# Nanobody mutations against the ferric uptake regulation protein

The target is a bacterial ferric uptake regulation protein: MRHDAVIALLTRHGIQPSAQRVAVADYVLFTDEHPSADRVFAKVRKVLPVLSRATVYNTLNLLVRKGLLRELVLAEGKVVFDPKLERHHHFVDEATGRIFDVPWEALEVRKVTDLEDFEVAEYQVVLRGRRAQRRK

The starting nanobody, numbered sequentially along its chain, is: QVQLQESGGGLVQAGGSLRLSCAASGSTFRISYMGWYRQAPGKLRELVAAIIRNGITYYADSVKGRFTISRDNAKNTVYLQMNSLKAEDTAVYYCNAEYKRGGTDYSYWGQGTQVTVSS

Predicted structure:
């Protein structure tokens, strides 16, 4: 049962598994979406009406700090959350606002390790544009 | 619709090893959670190990360091490698998979495979 696994994961990482925290984690860790904190709140309060926005932000930040969730900062400071921990890139469809995963191997970023002044720990590419119509 | 089939159970002496397999068939592309549970006679079913869609794993304290869960997405199969088996590991082992469709969570269980550890 997914719910049991969520409780166990939170507990192992030192997060007390309150009903609100479990509900937030159950949504965000298993979603295919890249939700903002407001999107997480809107989705989870449908099943847990007593949910507070403060608990949502606190829980999301805890999950990021514990390595269970990634935070992605988009253009204009918009922040979304990504449960996919494997490295990948993103495409933002500006017509719809949808975010798509782009496989890491689909793009090549050259000379990242050649930057003499920096020890690069990670990088990612955010592509912006409009989704192509495949049958064209 | 998902069907799950466990295999690899059997009788083994304490200290031995077994590898359980759970093959998923049907509409498997949306499975976000796969876990192994076990149930000894007269006891509640308990979570043993789990792997979620993005590779996060969980192990019960009683099996950590001895059991390893892994997933082969190409074969839609999850494995439980069970090493250093103890008598208290004797149980029926069940595979569980869950996926989300239209905002609804669906849960599927296999029929179970018996693991018996003799002293």

All structures and outcomes here are computed, and none has been checked by experiment.

## Trial 1

Binder Y33 in CDR1 rests against target M1, R2, A5 and F30, while Y59 in CDR2 grazes target R12. What does Y33L/Y59W do to the starting design?

Computed binding goes down sharply, and no reliable pose emerges, so neither mutation can be singled out. The starting design remains the template, the best design so far.

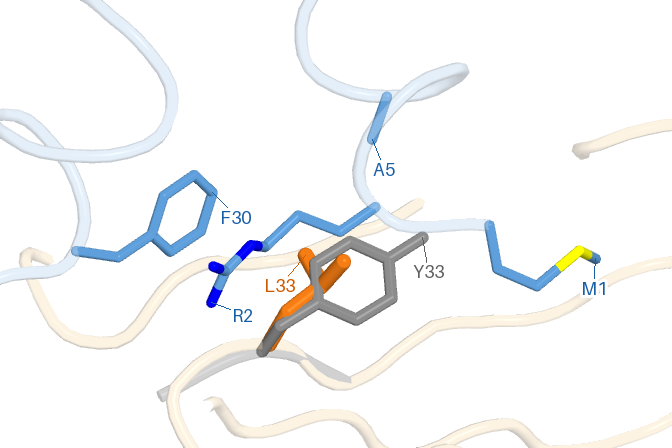
Y33L beside target M1, R2, A5 and F30, with the old side chain gray, the new one orange and target residues blue. Each close-up shows one of several predicted models, with close polar atoms joined by dashes; the text counts only contacts that most of the models share.

## Trial 2

Binder D105 in CDR3 forms a salt bridge with target R2 and lies near the like-charged target D26. How does D105E fare?

It comes out about level in the prediction and is not kept. E105 preserves the bridge and leans against R2, suggesting that either acid suits this site.

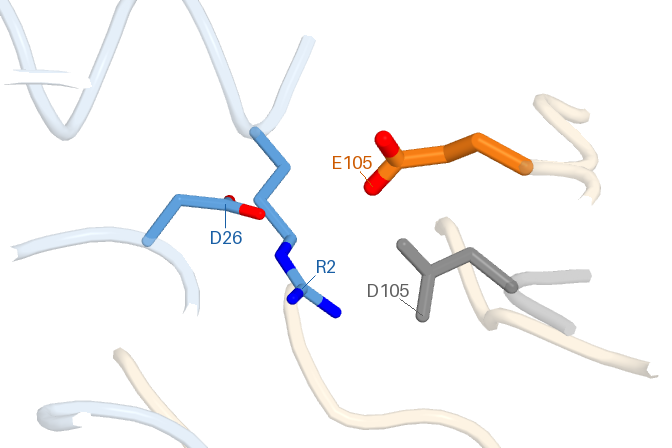
D105E with target R2 and D26.

## Trial 3

Binder K100 in CDR3 only brushes target Y27. What follows from K100R, which keeps the charge?

The mutation is predicted to stabilize the complex and joins the template. R100 bridges to target D26 and lies against target R2 despite their shared charge. Binder Y33 gains a hydrogen bond to the target M1 backbone, while binder D105 leaves R2 and D26. Arginine's longer reach and broad charged tip probably help it find the acid.

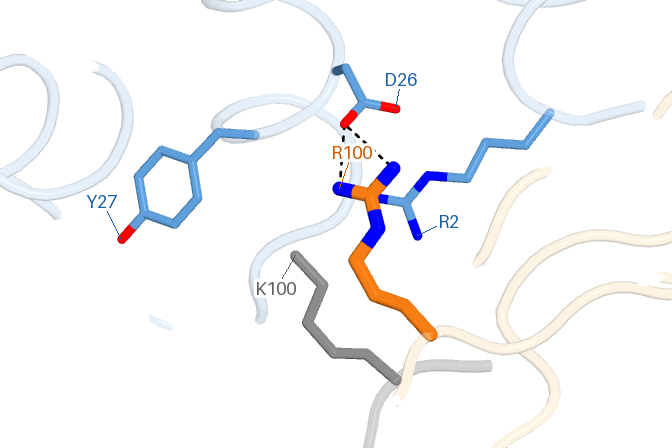
K100R with target R2, D26 and Y27.

## Trial 4

Binder R100 pairs with target D26 but sits close to the positive target R2. What happens when R100D reverses its charge?

Computed binding goes down, so R100 stays. D100 makes no lasting target contact, although binder D105 recovers its bridge to R2. Reaching a target acid apparently matters more than avoiding the nearby positive charge.

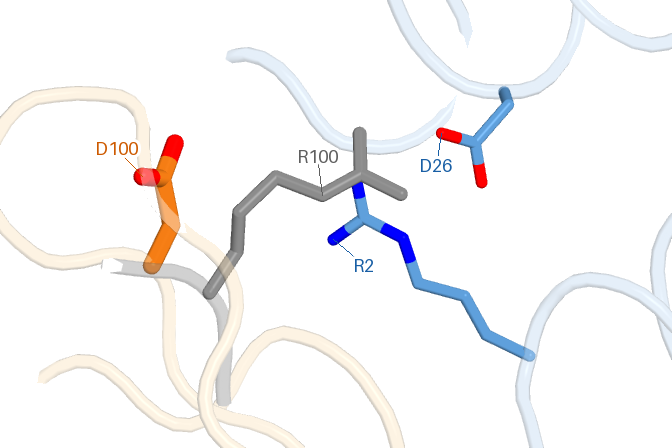
R100D with target R2 and D26.

## Trial 5

Binder Y33 and CDR3's E98 hydrogen-bond to the backbones of target M1 and R2, respectively. Binder R53 in CDR2 bridges to target D32, and R100 to target D26. What is the effect of Y33F/R53A/E98L/R100S?

The set is predicted to destabilize the complex severely and is discarded. No dependable pose is found, plausibly because several polar links vanish together.

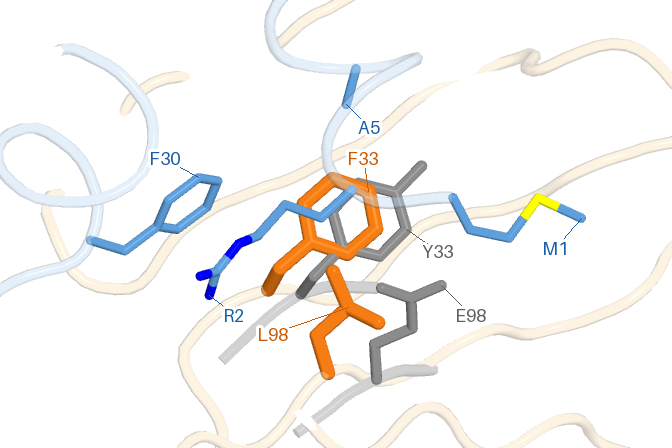
Y33F and E98L with target M1, R2, A5 and F30.

## Trial 6

In CDR2, binder N54 touches target P83, and I56 touches target L9 and L85. How does Y33F/N54A/I56A/R100S fare, changing these along with the partners of target M1 and D26?

It comes out far behind in the prediction, leaving the template unchanged. The pose is too uncertain to read. Lost polar groups and reduced hydrophobic bulk could both contribute.

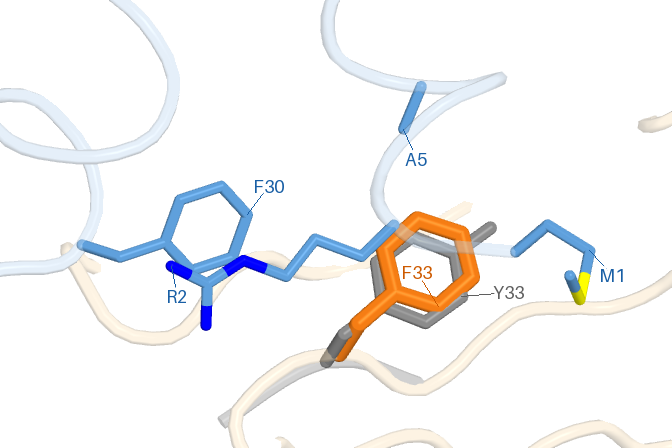
Y33F, laid onto the template's pose, with target M1, R2, A5 and F30.

## Trial 7

Binder I56 lies against target L9 and L85, and the backbone of binder Y59 hydrogen-bonds to target R12. What does I56L/Y59N do?

Computed binding goes up, and both mutations enter the template. L56 and N59 keep the same contacts, while binder R53 trades its bridge to target D32 for hydrogen bonds to the backbones of target L29 and P83. Leucine may fit the hydrophobic patch better, but the credit cannot be divided.

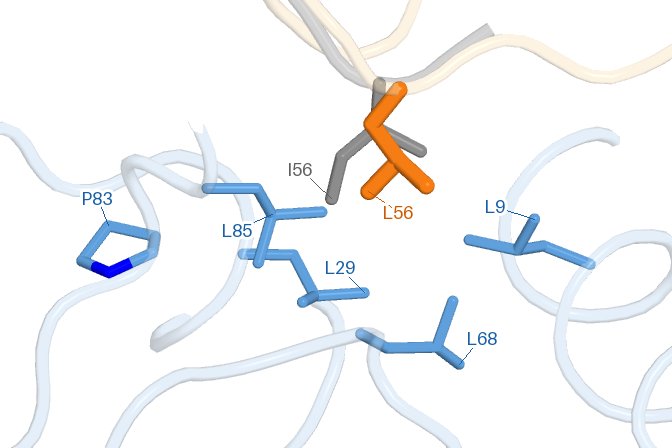
I56L with target L9, L29, L68, P83 and L85.

## Trial 8

Binder Y33 hydrogen-bonds to the target M1 backbone and covers M1, R2, A5 and F30. How does Y33I compare?

Computed binding hardly moves, and the template retains tyrosine. I33 gives up the hydrogen bond and A5, and binder R53 loses its backbone partners. New packing by binder S32 on target F30, and by framework L47 on target M1 and D4, may compensate.

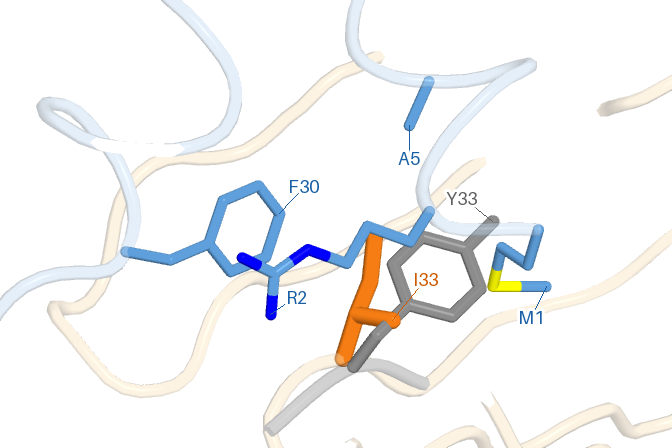
Y33I with target M1, R2, A5 and F30.

## Trial 9

Binder Y58 in CDR2 lies along target helix residues A8, L9 and R12, and N96 in CDR3 hydrogen-bonds to the target M1 backbone. What comes of Y58W/N96D?

The pair comes out ahead in the prediction and becomes the template. Both new residues keep their predecessors' contacts. Tryptophan offers more surface, and aspartate may attract the target's positive amino terminus, but neither is tested alone.

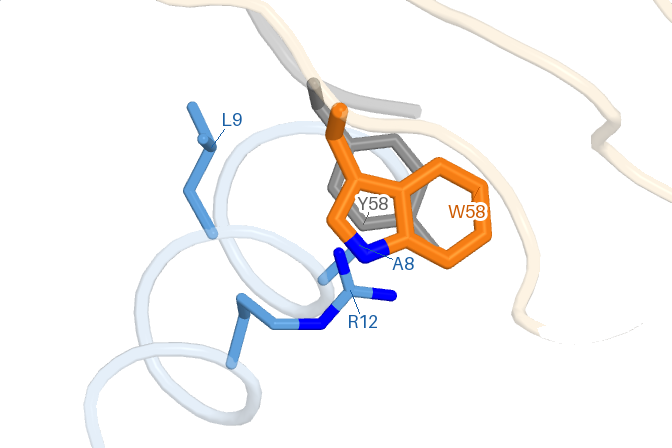
Y58W with target A8, L9 and R12.

## Trial 10

Binder S32 in CDR1 hydrogen-bonds to target R2 and touches F30. Binder T57 in CDR2 grazes target L9, W58 covers target A8, L9 and R12, and E98 hydrogen-bonds to the target R2 backbone. What does S32N/T57S/W58Y/E98D do?

These mutations are predicted to stabilize the complex, and all are carried forward. N32 keeps F30, S57 remains peripheral and Y58 keeps A8 and L9. D98 forms a salt bridge with R2, binder R100 gains one with target D32, and binder N54 bonds to the target L68 backbone. Together these may outweigh several lost links to R12.

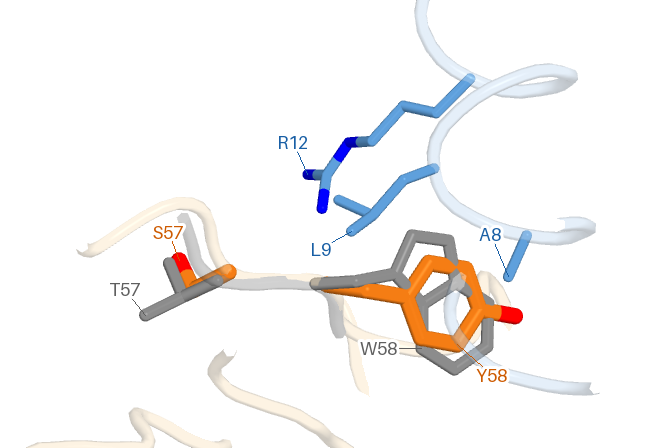
W58Y and T57S with target A8, L9 and R12.

## Trial 11

Binder Y33 bonds to target M1 and touches R2 and A5, while binder Y58 covers target A8 and L9. How does Y33I/Y58V fare?

Computed binding goes down steeply, and the pair is dropped. V58 still reaches both partners, but I33 loses A5, and neither it nor binder D96 bonds to M1. Y33I was neutral earlier, which casts suspicion on Y58V, though the template has since changed.

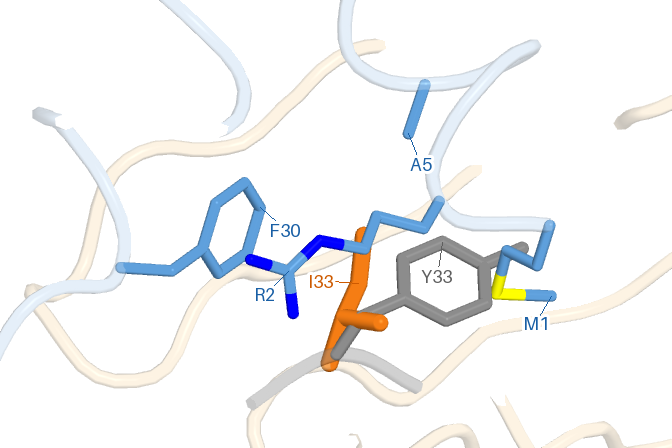
Y33I with target M1, R2, A5 and F30.

## Trial 12

With binder Y33 again bonded to target M1 and touching R2 and A5, what does Y33L do alone?

It comes out far behind in the prediction, so Y33 stays. L33 keeps the packing and adds target F30, but both this position and framework Y37 lose their hydrogen bonds to M1. Since isoleucine was tolerated on an earlier template, the cost probably depends on side-chain shape or surroundings as well as the missing hydroxyl.

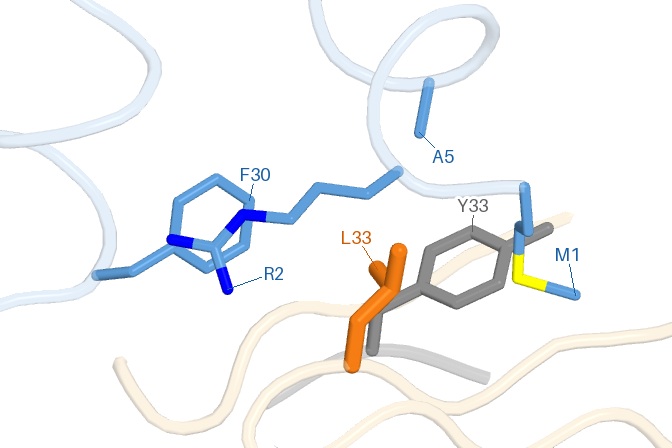
Y33L with target M1, R2, A5 and F30.

## Trial 13

Binder Y33 bonds to target M1, CDR2's I52 touches target L9 and F30, and N59 skims target R12. Binder R100 bonds to the target F30 backbone and bridges to D32. What results from Y33V/I52L/N59T/R100I?

The combination is predicted to destabilize the complex and is set aside. L52 keeps its partners and the T59 backbone bonds to R12, but V33 lacks the M1 hydrogen bond and I100 loses steady contact. Those polar losses are plausible causes, though neither is isolated.

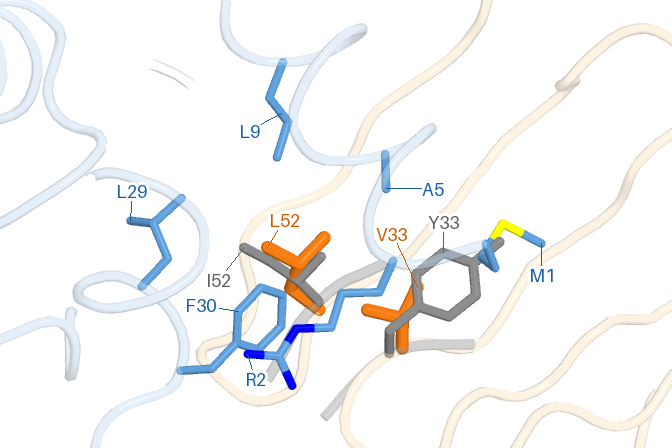
Y33V and I52L with target M1, R2, A5, L9, L29 and F30.

## Trial 14

Binder D96 hydrogen-bonds to the target M1 backbone. How does the aromatic replacement D96F compare?

Computed binding goes down heavily, and the template keeps D96. F96 rests on M1 without the hydrogen bond, and binder Y37 loses its bond to target D4. A bulky nonpolar ring seems poorly suited to this polar spot.

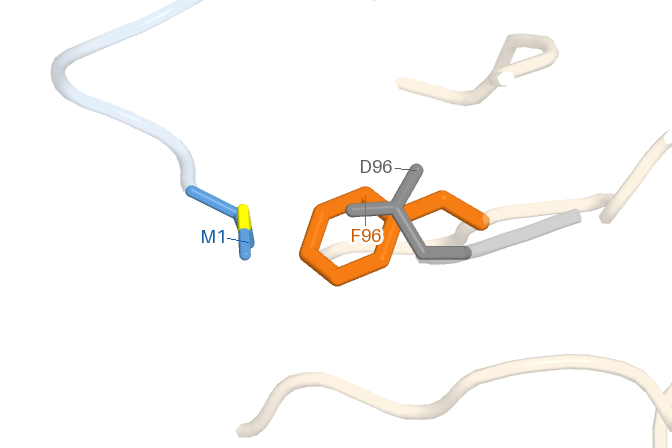
D96F with target M1.

## Trial 15

Binder N54 hydrogen-bonds to the backbones of target L68 and P83 and touches L85, while S57 grazes target L9 and R12. What does N54V/S57L do?

The pair is predicted to destabilize the complex greatly and is not adopted. V54 merely brushes target E86, and L57 scarcely reaches L9. Valine's side chain cannot hydrogen-bond, making it the likelier cause, though leucine may contribute.

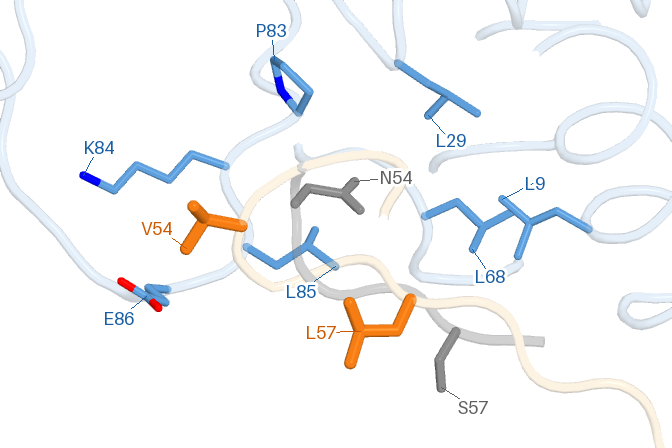
N54V and S57L with target L9, L29, L68, P83, K84, L85 and E86.

## Trial 16

Binder D96 bonds to the target M1 backbone. What happens with D96Q, which is longer and neutral but still polar?

This variant comes out far behind in the prediction and is discarded. Q96 keeps the bond, yet binder Y33 loses its own to M1, and binder N54 loses its bond to target L68. Earlier templates accommodated neutral asparagine here, so extra length may be the problem.

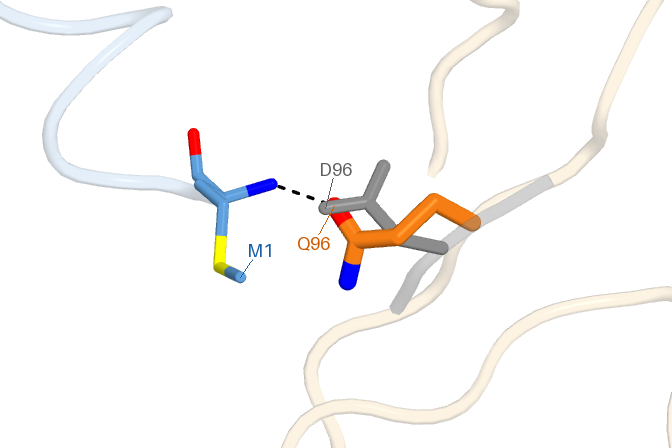
D96Q with target M1.

## What this target wants from a binder

The best design, from trial 10, carries S32N/I56L/T57S/Y59N/N96D/E98D/K100R and comes out far ahead of the start in the prediction: QVQLQESGGGLVQAGGSLRLSCAASGSTFRINYMGWYRQAPGKLRELVAAIIRNGLSYNADSVKGRFTISRDNAKNTVYLQMNSLKAEDTAVYYCDADYRRGGTDYSYWGQGTQVTVSS

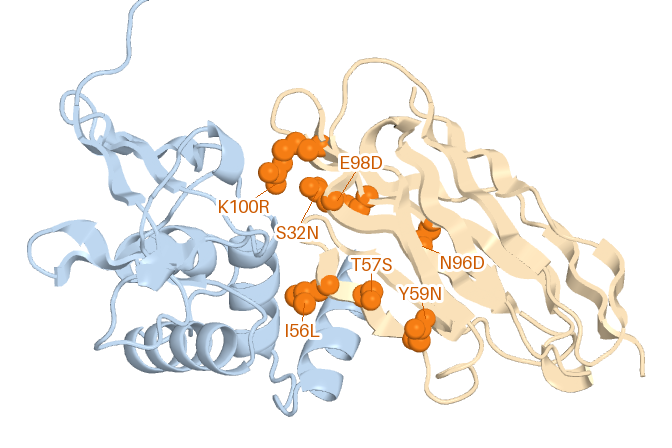
The final complex, with the target pale blue, the binder pale orange and side chains that differ from the start as orange spheres.

Around the target's amino terminus, the predictions favor hydrogen bonds to the M1 backbone from binder Y33, Y37 and a short polar residue at 96. Binder acids at 98 and 105 pair with target R2. Binder R53 and R100 reach the target F30 backbone and the acidic D32.

Along CDR2, they favor hydrophobic residues at 52 and 56 against target L9, F30, L68 and L85, an aromatic at 58 over target A8 and L9, and asparagine at 54 for the target's loop backbone. Evidence for these positions comes from combined mutations, so it is less certain.

The predictions disfavor longer or bulkier residues at binder position 96, aspartate at 100, leucine at 33, and removing several polar contacts at once.